# Building a Binder Against a Cyanobacterial Endonuclease-Domain Protein, One Substitution at a Time

The target is a putative restriction endonuclease domain-containing protein from Cyanobacteriota; the sequence shown may be one domain of it.

Target sequence: MTTTQTRLFTVQEYHKMADLGILHPDERVELIEGQILKMAAKNPPHSAITKRTADTLRDLLTKKADIRVQEPIHIDNRSEPEPDIAVVKINSRDYIDRHPIPNDVFLVIEVADRTLNYDCNKKAALYADAGIPEYWVIDVKNEKVIVFREPKSKTYQHKSTQDKHTILNLTTFSDIYLEVDKIFP

Starting binder, 66 residues: MEEVLTLSELILQAFFRKGSSDDAFEAFYKFLKQMFPDDPDITDEDIAEFLKEIRKEAEKLIEENQ

Modelled complex:
Amino acid sequence: MTTTQTRLFTVQEYHKMADLGILHPDERVELIEGQILKMAAKNPPHSAITKRTADTLRDLLTKKADIRVQEPIHIDNRSEPEPDIAVVKINSRDYIDRHPIPNDVFLVIEVADRTLNYDCNKKAALYADAGIPEYWVIDVKNEKVIVFREPKSKTYQHKSTQDKHTILNLTTFSDIYLEVDKIFP
Amino acid sequence: MEEVLTLSELILQAFFRKGSSDDAFEAFYKFLKQMFPDDPDITDEDIAEFLKEIRKEAEKLIEENQ
Repeated sequence: MTTTQTRLFTVQEYHKMADLGILHPDERVELIEGQILKMAAKNPPHSAITKRTADTLRDLLTKKADIRVQEPIHIDNRSEPEPDIAVVKINSRDYIDRHPIPNDVFLVIEVADRTLNYDCNKKAALYADAGIPEYWVIDVKNEKVIVFREPKSKTYQHKSTQDKHTILNLTTFSDIYLEVDKIFP
Repeated sequence: MEEVLTLSELILQAFFRKGSSDDAFEAFYKFLKQMFPDDPDITDEDIAEFLKEIRKEAEKLIEENQ
């Protein structure tokens, strides 16, 4: 059936496929614009930078935000990505009833080892269209942070690149500064 | 690059992992019917044949790995 090969899935269908065992629990996938995508393998540099970034943000944002690592965001009925890091509003029940939605999200971070082009283009467009106010792509190979701000439609209107000798502020938390060298070993 | 996974690939893997039981077949059949409730070009028989072909392929792969 050719139609089943090209049909776009809803989030509800995606969850039901997991319930039925059609999606294996160990399969690292995400739902992007109705397509089920296999996520890139995590290698040691990716894992190390993800951990350091999450730990740094937890220290800086104690009692101000919740730091989620490789957990879903529910964007809409067709997209449920699993970003490497999401900085979200504190929820008194820890999101037991639902995944965070875009209005809950202050910052999304993708750690790009072999996925830089995808993270800076298709993923950036997804997050911008969702209205997520700030998006970072951490370039593992070049030890840089690419910062996207000011979403409008499917494009962030401001893009800058920070090397590890700089200090980066967060848009939502203007008095919080991250030393970029702390995320690179 | 992110790799797109198709419905047929996912169902094949599911039959391979869980075995090709009639219970699994029935559950997948009901799910697929819910995905195409108003498509005049996809009949109940088309869904059943789709699943039968995938189950047959999974059984072949299971045998080849024994």

Both the structures and the outcomes below are computed, not measured: each mutant was judged on a predicted model of its complex and on how that model's interface scored.

## The edge segment and the helical face

The first mutant carried E3K, in the loop before the binder's helix 1. It seems from the predictions that it binds the target about as strongly as the current lead, which at this point was the starting design. Binder E3 paired with target K38 through a hydrogen bond between the two backbones, and K3 kept that bond. The substitution reversed the side chain's charge but left the backbone link in place, which may be why so little changed. The lead stayed as it was.

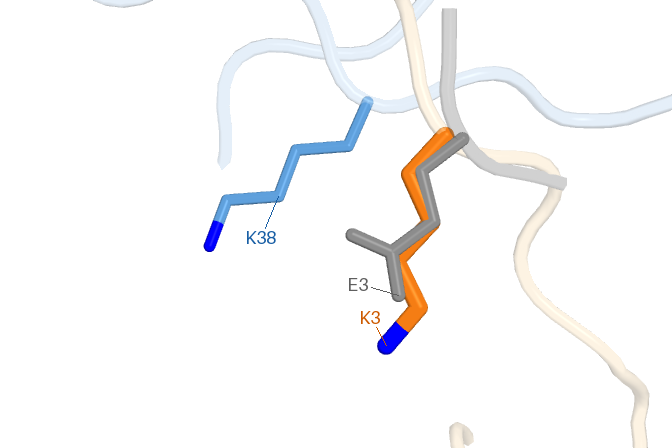
Close-up of E3K in the binder, old side chain gray and new one orange, with target residue K38 in blue. The close-ups each come from a single predicted structure, whose polar contacts are dashed; some don't hold up in repeat predictions, and the text doesn't count them.

The next mutant combined L10I + F28Y, one substitution in helix 1 and one in helix 2. The modeled complex suggested that the pair loosens binding relative to the current lead. Binder L10 had rested against target M17 and L23; I10 touched I22, L23 and I36 instead, giving up M17. Y28 stayed against target I22, as F28 had. One possible cost is the tyrosine's added polar hydroxyl beside a nonpolar isoleucine, but the two substitutions came together and neither can be blamed alone. The lead was kept.

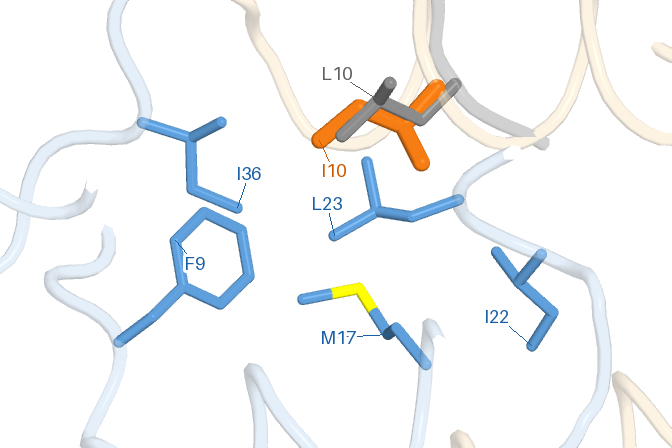
Close-up of L10I in the binder, with target residues F9, M17, I22, L23 and I36.

It was S8A + F28M, again split between helices 1 and 2, whose consequences were computed next: predicted binding worsened. Binder S8 had hydrogen-bonded to target Q5, and A8 made no steady contact. M28 still sat against target I22, but without an aromatic ring. Elsewhere, binder F31 lost its contact with target E13, and I42 lost T3. Losing the ring may have hurt, though the pairing leaves the cause open. The lead did not change.

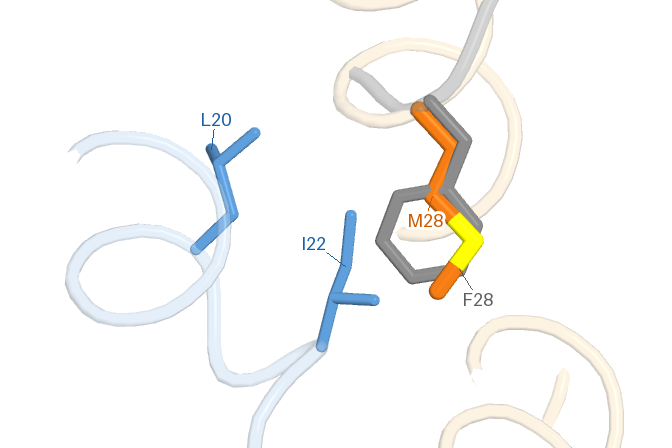
Close-up of F28M in the binder, with target residues L20 and I22.

Q34E, in helix 2, came next. In our computational screen, it was predicted to leave binding unchanged. Binder Q34 had no steady partner on the target, whereas E34 formed a salt bridge with target K16. Opposite charges do attract, but a pair like this may gain little if water already satisfies both residues. The mutant was not carried forward.

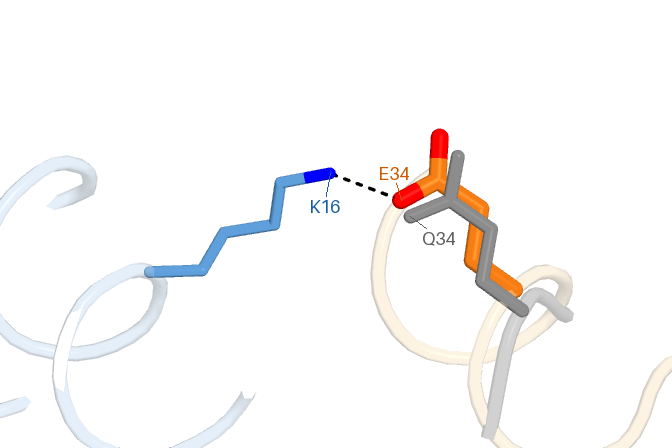
Close-up of Q34E in the binder, with target residue K16.

## Near target L20 and G21

A24L enlarged a small side chain in helix 2. Applied to the current lead, it was predicted to favor binding. Binder A24 had made no steady contact with the target; L24 made a light one with target L20. Nearby, binder K18 gave up its side-chain hydrogen bond to the backbone of L20 and lay against target G21 instead. The extra nonpolar surface beside a leucine probably helped, although so slight a contact may not be the whole explanation. A24L was carried forward, and the mutants that follow were built on it.

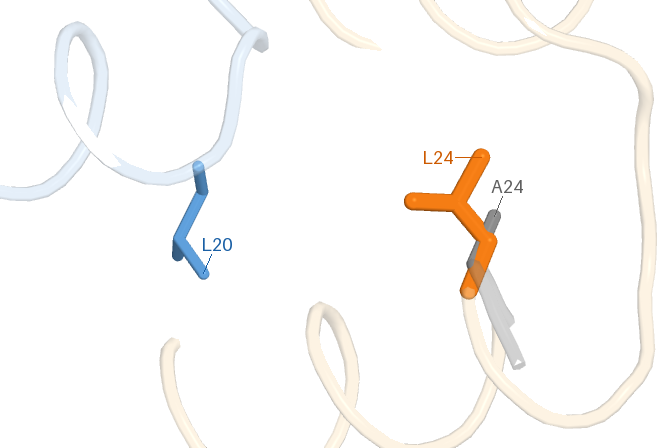
Close-up of A24L in the binder, with target residue L20.

F15Y added a hydroxyl to an aromatic residue in helix 1. Per the model, binding after this substitution moved downward relative to the current lead. Neither F15 nor Y15 made a steady contact with the target. The one recorded change was indirect: binder K18 no longer lay against target G21. That is thin evidence, and the contacts do not really explain the result. The lead remained the A24L design.

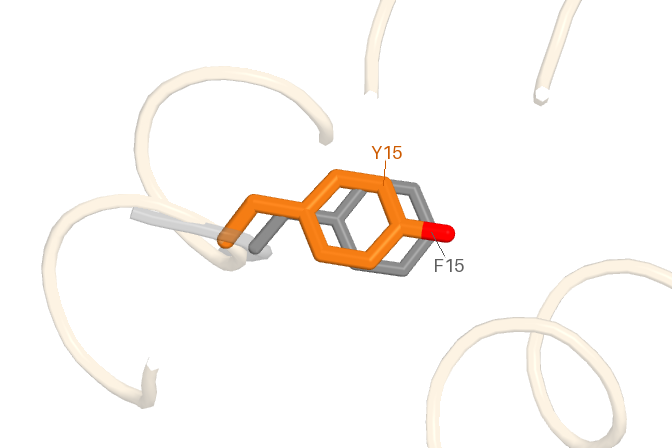
Close-up of F15Y in the binder; no target residue is close enough to be drawn.

## The K38 edge and the K16 side

The next mutant joined E3I + I47R, the first in the edge loop and the second in helix 3. It seems, from the predictions, that this variant binds the target far less strongly than the current lead. I3 preserved the backbone hydrogen bond to target K38. Binder I47, however, had packed against target M1, and R47 found no steady partner. Further away, binder L7 lost T4, S8 lost its hydrogen bond to Q5, and A14 lost I22. Putting a charge where a nonpolar side chain had met a methionine may account for part of the drop, but the two substitutions were not separated. The lead was retained.

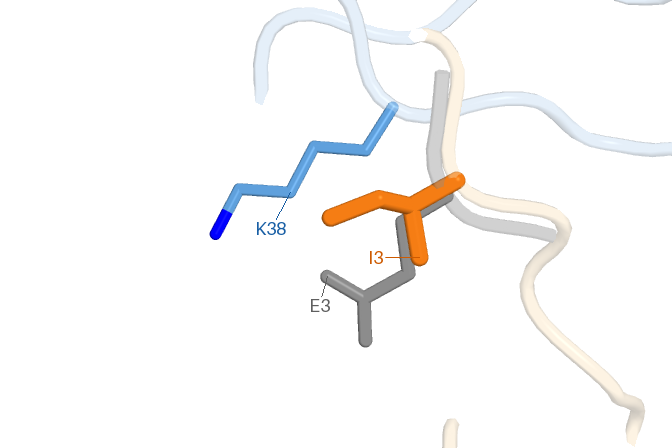
Close-up of E3I in the binder, with target residue K38.

E3K was then tested again, this time on the lead containing A24L. The modeled complex suggested that it does not change binding to the target. As in the original background, K3 held the same backbone-to-backbone hydrogen bond with target K38. The agreement between the two backgrounds supports the idea that the side chain here matters less than the backbone. The lead stood.

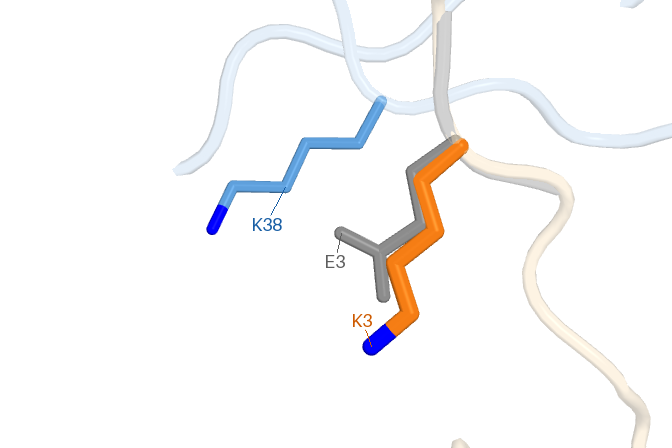
Close-up of E3K in the binder, modeled on the lead containing A24L, with target residue K38.

It was E3K + Q34E, two substitutions already seen singly, that followed: predicted binding held. K3 again kept its backbone bond to target K38. At position 34, the binder's glutamine had hydrogen-bonded to target K16 in this lead, and the glutamate replaced that bond with a salt bridge. Binder R17 also gained a side-chain hydrogen bond to the backbone of target L23. Exchanging one polar contact for another may explain why the balance barely moved. The pair was not adopted.

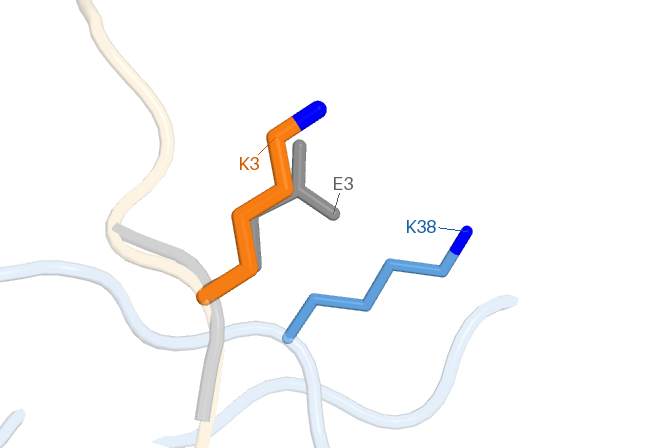
Close-up of E3K in the binder, from the mutant that also carries Q34E, with target residue K38.

## Helix 3 and the face of helix 1

K60R exchanged one positively charged residue for another in helix 3. In our computational screen, it was predicted to leave binding unchanged. Neither side chain made a steady contact with the target. Small shifts appeared at the far edge, where binder E3 now lay against target K38 and binder E2 no longer sat close to the like-charged target E30. With the charge conserved and no direct contact, a neutral result is unsurprising. The lead was unchanged.

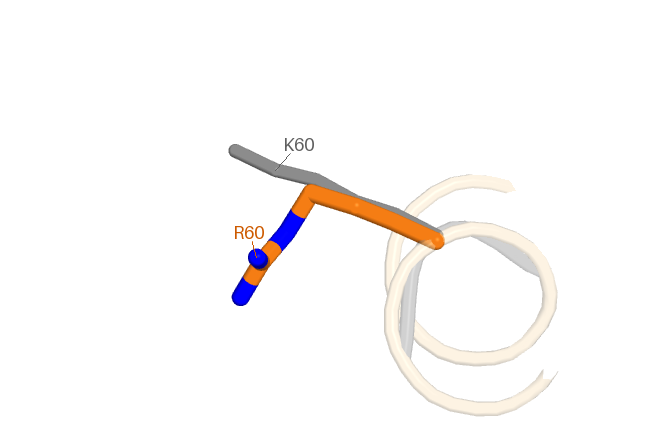
Close-up of K60R in the binder; no target residue is close enough to be drawn.

I11W placed a much larger aromatic side chain in helix 1. Applied to the current lead, it was predicted to disfavor binding strongly. Binder I11 had only grazed target I22, and W11 made no steady contact at all. Its neighbors rearranged. L10 reached target I22, R17 formed a salt bridge with E27, and K30 touched L20, while A14 lost I22, K18 lost G21, and R17 lost its hydrogen bond to the backbone of G21. The tryptophan was probably too bulky for this position, and the new contacts did not make up for the disturbance. The lead was kept.

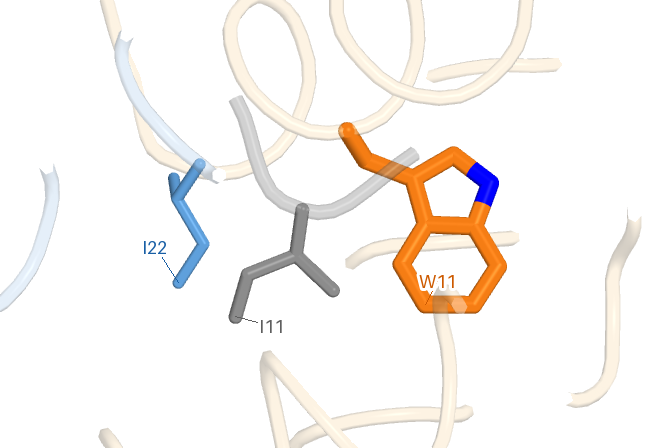
Close-up of I11W in the binder, with target residue I22.

L10A + D46I shortened a side chain in helix 1 and replaced an acidic residue with a nonpolar one in helix 3. Per the model, binding moved downward relative to the current lead. Binder L10 had packed against target M17 and L23; A10 made only faint contact with M17, I22 and L23. I46 stayed against target M1, as D46 had. Binder E3 and E9 both gained salt bridges with target K38, E2 moved away from E30, and V4 lost Q35. The lost nonpolar bulk at position 10 is a plausible cause, but the pairing prevents a firm assignment. The lead did not change.

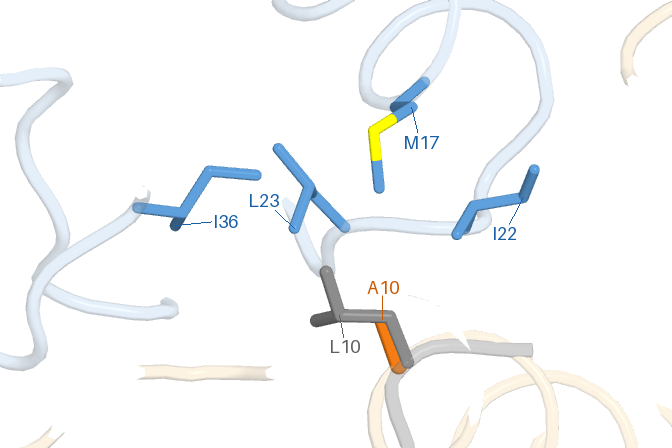
Close-up of L10A in the binder, with target residues M17, I22, L23 and I36.

S8R put a long, positively charged side chain at the start of helix 1. It seems, on prediction, that this mutant binds the target about as strongly as the current lead. Binder S8 had both packed against target Q5 and hydrogen-bonded to it, and R8 held neither contact steadily. The bond to Q5 therefore probably contributes little. The lead remained in place.

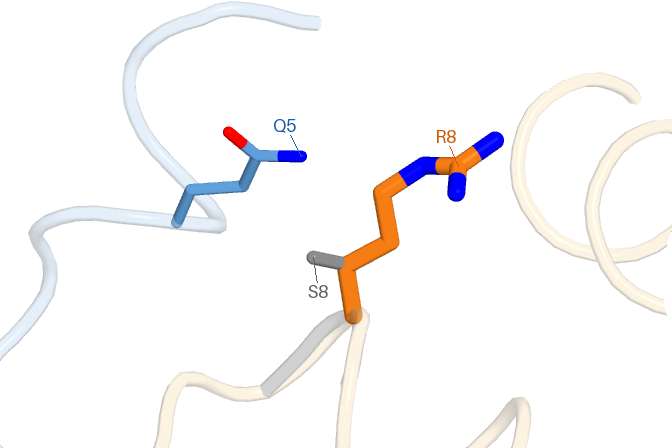
Close-up of S8R in the binder, with target residue Q5.

## The loops and the rim

The next mutant combined E3K + P37K, the second in the loop after helix 2. The modeled complex suggested that the pair tightens binding to the target. K3 preserved the backbone hydrogen bond with target K38, while neither P37 nor K37 had a steady target contact. The only gain came from elsewhere, where binder F50 packed against target T4. Because E3K alone had twice been neutral, P37K or the combination is the likelier source, but P37K was never tested alone and the contacts do not show how it would help. Both substitutions joined A24L in the new lead.

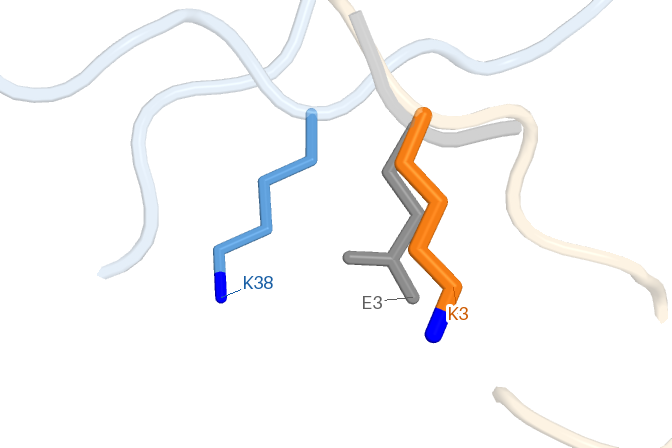
Close-up of E3K in the binder, from the mutant that also carries P37K, with target residue K38.

It was E2S, near the binder's N-terminus, that was examined next: predicted binding held. Binder E2 had sat near target E30, which carries the same charge, while also packing against M39 and Y118. S2 made only light contact with K38 and Y118. Relief from the like charges may have offset the lost packing. The lead was not replaced.

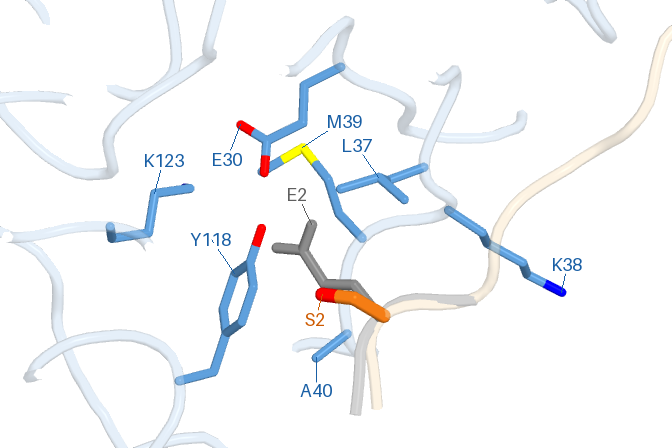
Close-up of E2S in the binder, with target residues E30, L37, K38, M39, A40, Y118 and K123.

L7W enlarged a nonpolar residue at the start of helix 1. In our computational screen, it was predicted to weaken binding. Binder L7 had packed against target T4 and F9. W7 kept both, added Q5, and formed a side-chain hydrogen bond to the backbone of T4. Binder I11 gained I22 and I42 gained T4, but K18 lost G21 and F50 lost T4. The added bulk may have disturbed the surrounding fit, so more contacts did not mean better predicted binding. The lead stayed put.

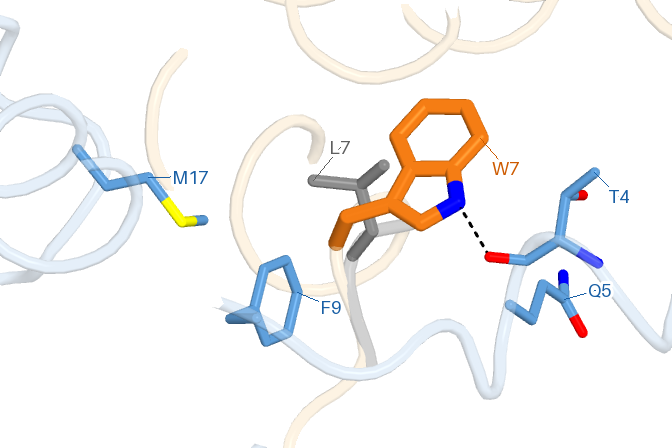
Close-up of L7W in the binder, with target residues T4, Q5, F9 and M17.

Q34E was tried once more, on the lead containing A24L, E3K and P37K. Applied to this lead, it was predicted to be binding-neutral. Neither the glutamine nor the glutamate made a steady contact with the target, so the contacts offer no reason to expect a change. The lead was left as it was.

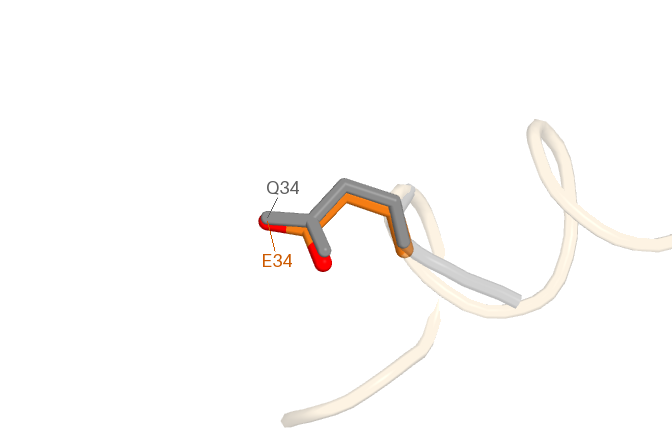
Close-up of Q34E in the binder; no target residue is close enough to be drawn.

The overall best design carries A24L + E3K + P37K, and its predicted binding is far stronger than the starting design's.

Final binder: MEKVLTLSELILQAFFRKGSSDDLFEAFYKFLKQMFKDDPDITDEDIAEFLKEIRKEAEKLIEENQ

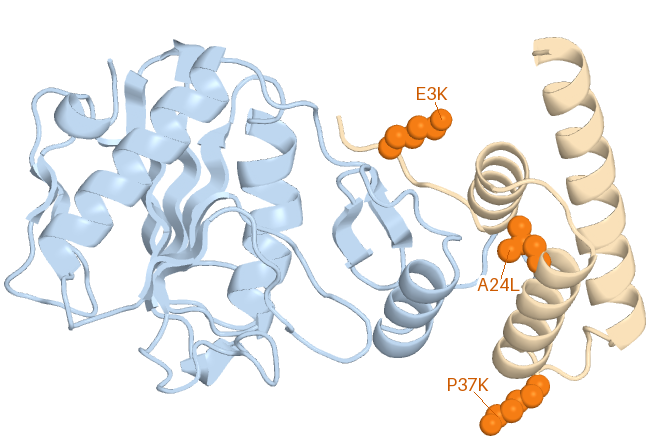
The whole final complex, target in pale blue and binder in pale orange, with the side chains that differ from the start shown as orange spheres.

## What this target wants from a binder

The predictions favor a nonpolar helical face against the target's helix and the loop after it. In the final model, binder F31 covers target E13, K16, M17, L20 and I22, F28 and A14 meet I22, and L10 meets L23. Leucine is the safest choice at position 10, and phenylalanine at 28, since every mutant altering them was predicted to be worse, though always alongside another substitution. Leucine at 24 is the clearest single gain.

At the other end, binder L7 suits target T4 and F9, while M35 and F36 extend the nonpolar contact toward R7. The predictions disfavor tryptophan at positions 7 and 11, and tyrosine at 15, for reasons the contacts leave uncertain.

Along the edge, binder residues 3 and 5 pair with target K38 and I36 through their backbones, so that geometry is worth protecting. At position 3, lysine did as well as glutamate; isoleucine appeared only in a much weaker double mutant. Positions 2, 8, 34 and 60 tolerated the single substitutions tried, so polar contacts there look like poor places to seek large gains. Lysine at 37 is worth keeping with K3, although its own contribution remains unproven. Finally, be wary of placing a charge at position 47, where isoleucine had met target M1, while remembering that this warning also rests on a double mutant.